A binder for this site on a fungal nicotinamide-nucleotide adenylyltransferase faces a mixed surface: its helices and loops set hydrophobic side chains right beside charged and polar ones. Covering hydrocarbon is generally favorable, but a polar group stripped of water needs a new partner.

Target sequence: MATDMLTLSEYEFPTARLRRRIESSDRTPLVLIACGSFSPITFLHLRMFEMAADYARFNTSFEVVGAYLSCVGDAYKKTGLVKAEHRINMCQLAIAQSSWISVDPWEALHSQYLETAKVLDHFSEEINGVLGGVETPVGKKQCRIALLAGADLIQTMSTPGVWAQSDIDYILRNFGAFIVERTGTDIDEALSTLLPWKDNIWVIQQLVQNDISSTKIRLFRRRDMSIRYLVPEPVVGYIEEHGLYDEDGAASANSTPSNGSTKGKGKA

The binder is a nanobody (VHH), with binding loops CDR1, CDR2 and CDR3.

Starting sequence: QLQLVESGGGLVQAGGSMRLSCAASRNIDTYEVGWHRQAPGKQRELVAKIILISRYYADSVKGRFTISRDNTKNTVYLQMNSLKVEDTAVYYCAAYNFITGETYWGQGTQVTVSS

Backbone model:
């Protein structure tokens, strides 16, 4: 049970897993940003970073120097969303074996909803403004800051009324997106509406199909089914210790009272 | 093997302040890190712990002690203010590895609060 949380005034941008130097004079340093609820984070979220890094190495002139998970704050209204404190802690536990993926709590430390464009601007300001980019043999270079997302992002951008066109243009023009295709999703139609930005959208096909989702994890928990090997083991332990995503919430009574997941089966 | 080294302890008068440091031999940003203390003749007790943005304090130290971390230095701090004689103890740093389930301990640093 936490006594308090970090505040914005205590916030420092995490740099411990960010590479500050590359040896290539030709490649552009790349930082990948995954924005989402992560309720909870899954192995697919972690695999997406690995797939994007592989794709960048073989198919682009980018060199990945870091990556960040950015959890939406508690002002974001979505079914199944436990408190950001838990989602951030689970993300931190999930990256324990990674040398290059960080969790940045900045977005979630705000009491109001922050648009994706503002979150991306934050990473650009911290990495390119404050840190001045990454050292190369020819001096410091600015990093490309790019979104990493599943196909659902592109589908929402192509859906009328979901995004303002100026926001789509700002995000795709200034940052771009690495998009991982999911099983059973055909994004070709969605991409056809985004042709003006096609040179800043990198579509990654999954060579090993993975259909894990946070929604399925939460469903398994409500049905008292095992989630082992679908999420990292420390995340399983955290969920069990805090009673997250179950019908009763008994183990988490002192930490997540506002979650409201009361439907479903009996107790364990 | 993770190694933890505490420093900053010593003698201080009641009402004074002191900052303890726990330096780790490698990156600990995914560990749960805590401070424990053991007074003579008593059992070791948790004082404070931290994981990324969540902090916990024992009731006896709330408002007086602050735990913080500097991941660029692989170091966790315990700022102790308004010290009392009953805060006298050996203070130990502990880091819990969620992957292996193992807890690593430092050697401890003595804090003595004189009246």

Nothing here is measured in a lab: every structure and every outcome is a computed prediction. Residues are numbered sequentially along each chain, not by an antibody scheme. Each mutant is built on and compared with the incumbent, the best design so far.

## Mutant 1: D29E

Would D29E be expected to make this nanobody a weaker binder or a stronger one?

Result: A far weaker one. In the starting design, CDR1 Asp29 forms a salt bridge with target Arg17 and a backbone hydrogen bond to target Gln92. Glutamate keeps the charge but adds a methylene, and the mutant cannot be placed reliably on the target. Charge alone is apparently not enough.

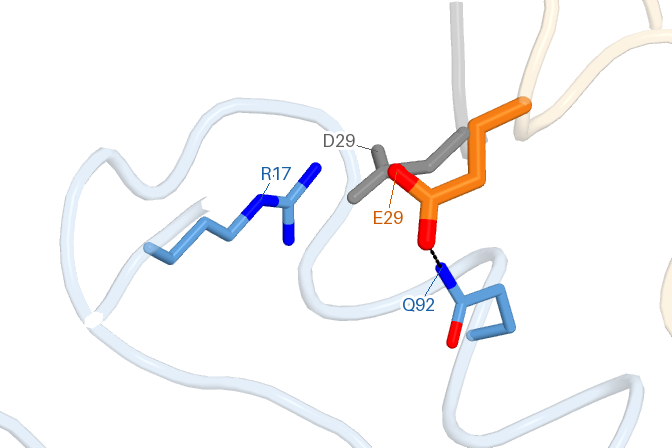
D29E beside target Arg17 and Gln92, with the old side chain gray, the new one orange and target residues blue. In every panel, a dashed line is a polar contact in that particular model; the description keeps to bonds found in a majority of the models.

## Mutant 2: I53Y

For predicted binding, is I53Y an improvement or a regression?

Result: A large regression. CDR2 Ile53 rests against target Met5, Leu6, Ile88 and Pro105, and its backbone hydrogen-bonds to that of Leu6. With tyrosine, no trustworthy binding mode emerges. A long ring with a polar tip may fit this hydrophobic patch poorly.

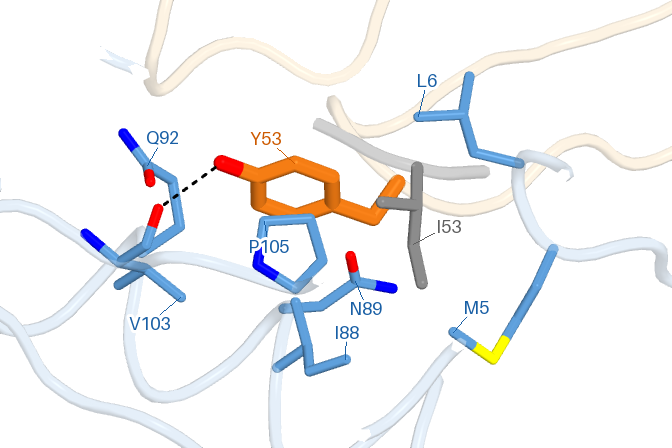
I53Y among target Met5, Leu6, Ile88 and Pro105.

## Mutant 3: D29I

Does D29I leave modelled binding intact?

Result: No, it impairs it severely. Isoleucine cannot replace the binder's salt bridge to target Arg17, and the arrangement of the complex becomes uncertain. Since glutamate also fails, this loop may need a side chain that is both short and polar.

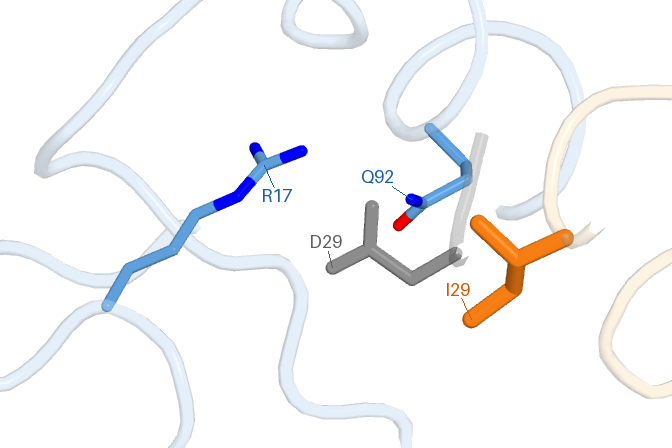
D29I with target Arg17 and Gln92.

## Mutant 4: T30F

Is T30F predicted to help or hurt?

Result: It hurts badly. CDR1 Thr30 lies against target Gln92 and Ala96. Phenylalanine removes its hydroxyl and adds a ring, but without a dependable model of this mutant, the contacts cannot say which change matters.

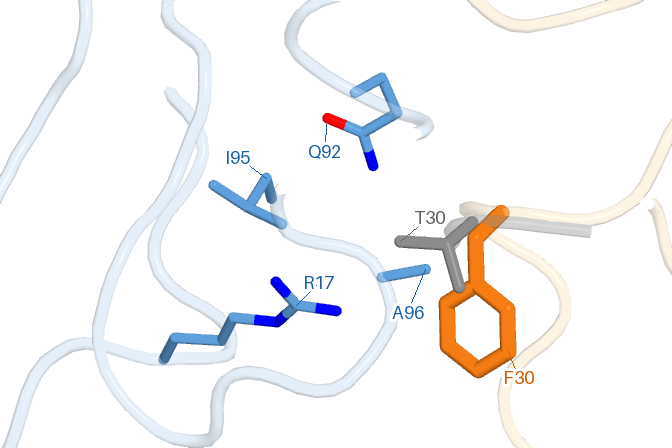
T30F near target Arg17, Gln92, Ile95 and Ala96.

## Mutant 5: I53N and F98L

Do I53N and F98L together compromise computed binding?

Result: Yes, heavily. Asparagine puts a polar amide where binder Ile53 meets hydrophobic side chains, while leucine removes the CDR3 ring that touches target Leu93. The mutant has no convincing placement, and either mutation, or both, could be responsible.

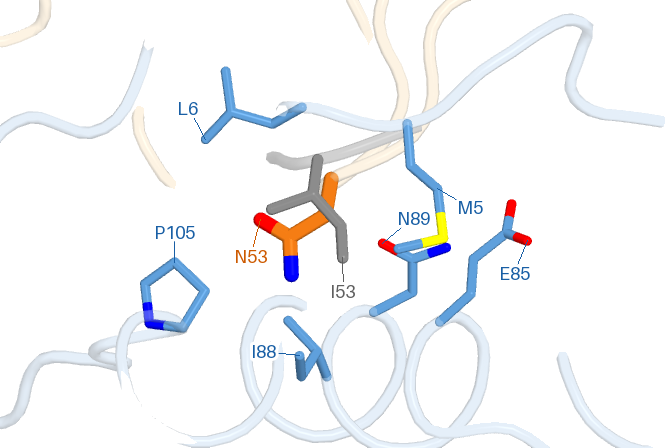
I53N, laid onto the earlier design's pose, near target Met5, Leu6, Ile88 and Pro105.

## Mutant 6: S54H

Would S54H make predicted binding worse or better?

Result: Much worse, so the starting design is still the incumbent. CDR2 Ser54 hydrogen-bonds to target Glu85 and Asn89. The bulkier histidine probably cannot reproduce that close geometry, though its modelled complex is too uncertain to show this.

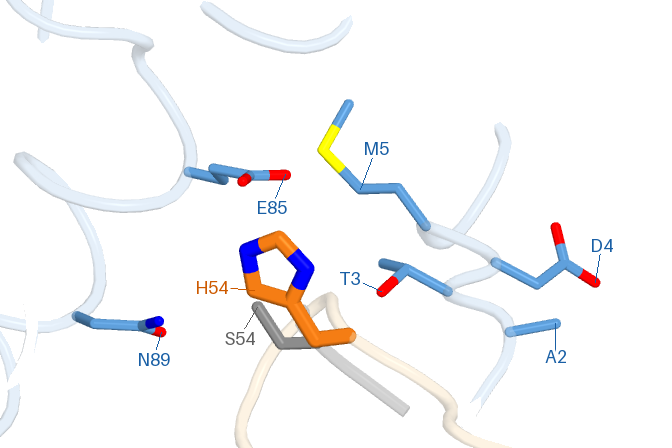
S54H with target Glu85, Asn89 and the stretch from Ala2 to Met5.

## Mutant 7: I99S

Is I99S a predicted improvement or a regression against the incumbent?

Result: An improvement, and I99S is carried forward. In CDR3, Ile99 contacts target Ala96 and Gln97, whereas Ser99 sits against target Glu233 and Pro234. Binder Phe98 now reaches target Tyr238 and Glu241, and binder Ile51 reaches target Asn89, although binder Thr30 leaves target Gln92. The smaller, polar residue may let CDR3 settle against a different helix.

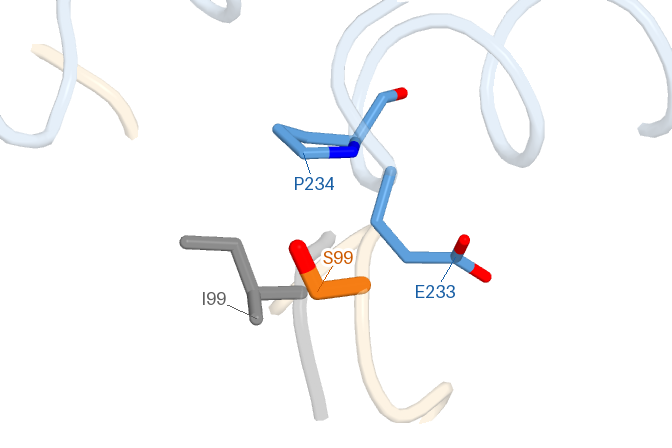
I99S beside target Glu233 and Pro234, with the old binder laid onto the new pose.

## Mutant 8: I51L

Is binding expected to survive I51L?

Result: Yes, and it improves, making this the new incumbent. CDR2 Leu51 keeps isoleucine's contacts with target Asn89 and Leu93 and adds Tyr238, while binder Tyr56 loses touch with target Thr3. Leucine and isoleucine are isomers, so the gain plausibly comes from shape: leucine branches farther from the backbone.

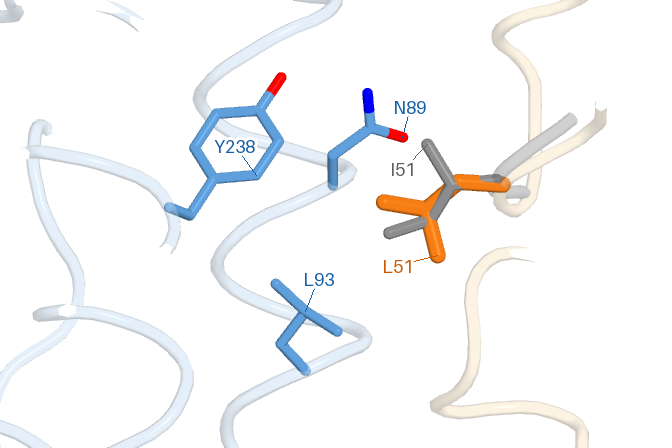
I51L against target Asn89, Leu93 and Tyr238.

## Mutant 9: L51S

Does L51S help or hurt modelled binding?

Result: It hurts greatly, and Leu51 stays. Serine gives up target Asn89, Leu93 and Tyr238 and only grazes Leu6. The binder shifts, picking up contacts elsewhere, but its Asp29 loses hold of target Arg17 and Gln92. Hydrophobic bulk at position 51 seems to help set the binder's orientation.

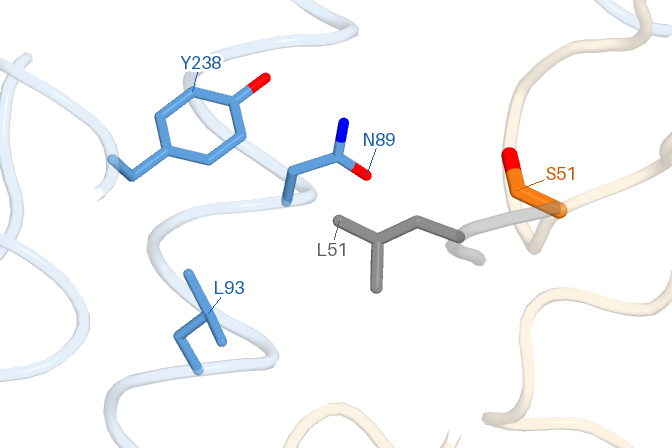
L51S with target Asn89, Leu93 and Tyr238.

## Mutant 10: I53S

Is I53S predicted to compromise binding?

Result: Yes, so Ile53 is kept. Serine preserves the backbone hydrogen bond with target Leu6 but loses the packing against Met5, Leu6, Glu85, Ile88 and Pro105. Next door, binder Arg55 loses its salt bridge to target Asp4. Backbone pairing apparently cannot make up for leaving this patch unfilled.

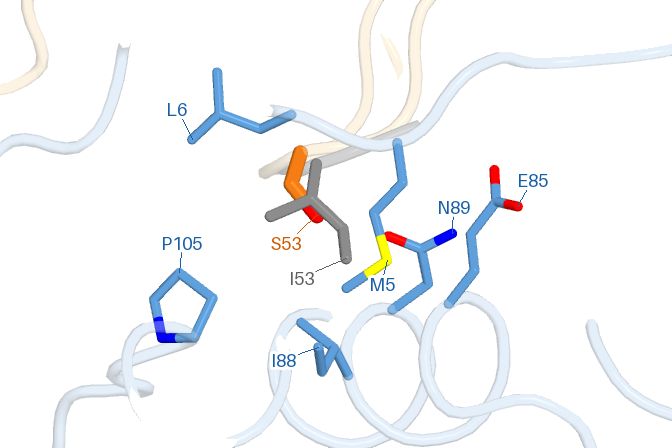
I53S among target Met5, Leu6, Glu85, Ile88 and Pro105.

## Mutant 11: L52F

With L52F, would the nanobody be predicted to bind its target worse or better?

Result: Better, and this mutant becomes the incumbent. CDR2 Phe52 retains leucine's contacts with target Ile88, Gln92 and Val103 and extends to Pro105. The broader ring likely covers more hydrophobic surface, outweighing losses elsewhere, such as the contact between binder Leu51 and target Leu93.

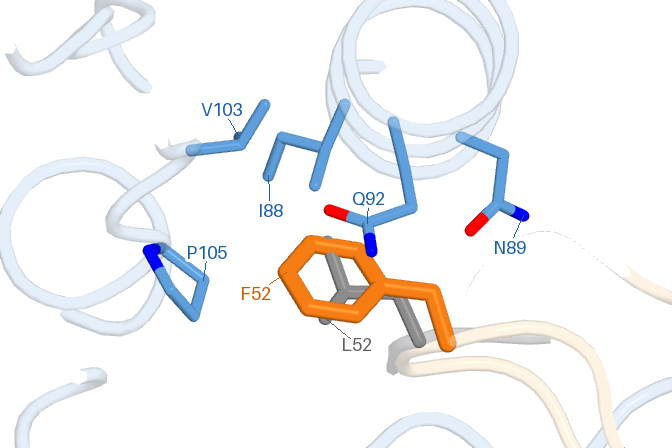
L52F against target Ile88, Gln92, Val103 and Pro105.

## Mutant 12: F52E

In modelled binding, is F52E an improvement or a regression?

Result: A steep regression, and Phe52 remains. Glutamate still touches target Ile88 and Gln92 but no longer Val103 or Pro105. Besides covering less, it probably pays to pull a carboxylate out of water beside a largely nonpolar surface.

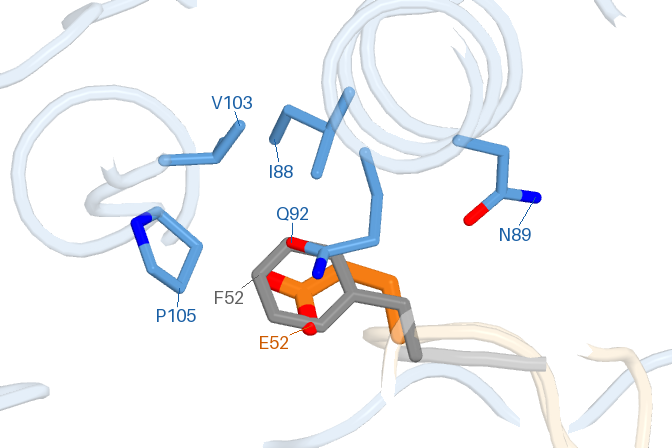
F52E with target Ile88, Gln92, Val103 and Pro105.

## Mutant 13: T30Y and Y56G

Do T30Y and Y56G together leave predicted binding intact?

Result: Yes, they improve it, and both are carried forward. Binder Thr30 touches only target Ala96, whereas Tyr30 also lies against Gln92 and Leu93 and hydrogen-bonds to Arg17. In CDR2, Tyr56 rests on target Met1, while Gly56 merely brushes the target's N-terminus; binder Leu46 and Lys49 now meet Met1. The salt bridges from binder Asp29 to target Arg17 and from binder Arg55 to target Asp4 are lost.

Tyrosine's hydroxyl might explain the contrast with T30F. However, that mutant has a different background, and neither mutation here is tested alone, so the credit belongs to the pair.

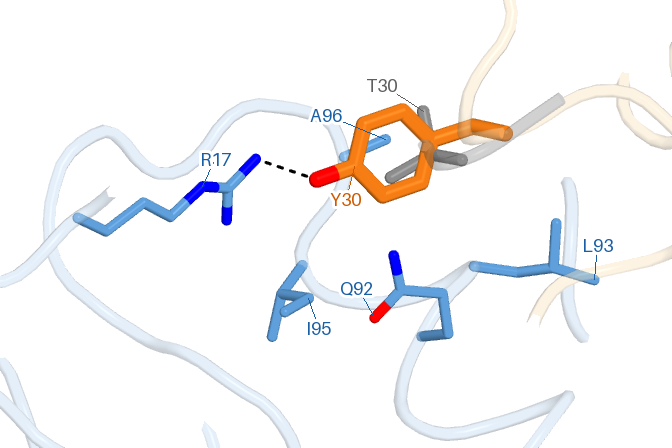
T30Y beside target Arg17, Gln92, Leu93 and Ala96.

## Mutant 14: F98I

Is F98I expected to help or hurt binding?

Result: It hurts severely, and Phe98 is retained. Either side chain at this CDR3 position touches target Leu93, Pro234, Gly237, Tyr238 and Glu241, so those partners alone do not explain the drop. Elsewhere, binder Tyr30 loses target Arg17 and Gln92, and binder Ser99 loses target Glu233, while binder Asp29 regains its salt bridge and binder Tyr96 bonds to target Glu241. A flat ring may seat against this helix better than a branched chain.

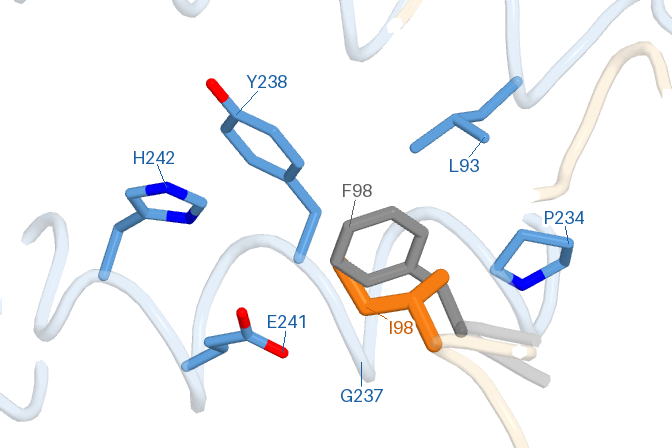
F98I among target Leu93, Pro234, Gly237, Tyr238 and Glu241.

## What this target wants

The best design overall is mutant 13, which carries T30Y, I51L, L52F, Y56G and I99S. It is predicted to bind far better than the start, with a confidently modelled interface.

Final sequence: QLQLVESGGGLVQAGGSMRLSCAASRNIDYYEVGWHRQAPGKQRELVAKILFISRGYADSVKGRFTISRDNTKNTVYLQMNSLKVEDTAVYYCAAYNFSTGETYWGQGTQVTVSS

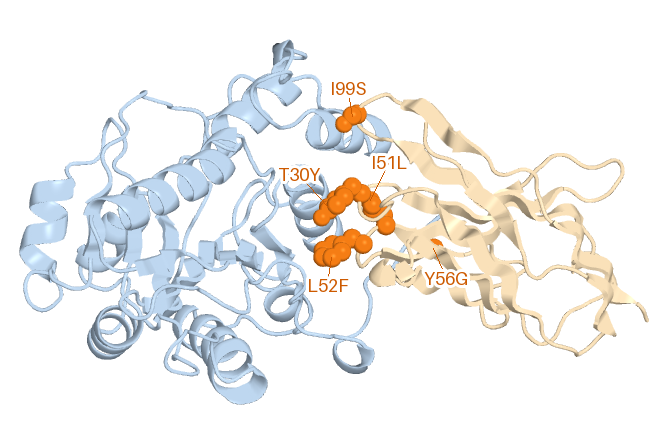
The whole final complex, with the target pale blue, the binder pale orange and side chains that differ from the start as orange spheres.

The predictions favor a hydrophobic run in CDR2: Leu51 against target Asn89 and Tyr238, Phe52 over target Ile88, Gln92 and Val103, and Ile53 in the patch around target Met5, Leu6 and Pro105. Polar contacts border it. Small Ser54 bonds to target Glu85 and Asn89, Arg55 pairs with target Glu10, and the binder's backbone at positions 53 and 55 bonds to target Leu6 and Asp4.

In CDR3, they favor aromatic Phe98 beside small Ser99, both facing the target's helix from Glu233 to Glu241. In CDR1, they favor Tyr30 reaching target Arg17, at least when accompanied by binder Gly56. Asp29 outranks both replacements tried, although its salt bridge is absent from the final model.

The predictions argue against serine at binder positions 51 and 53, glutamate at 52, tyrosine at 53, histidine at 54, isoleucine at 98 and, in the starting background, phenylalanine at 30. Matching polarity appears to be only half the task, since each side chain also needs a shape that suits its patch.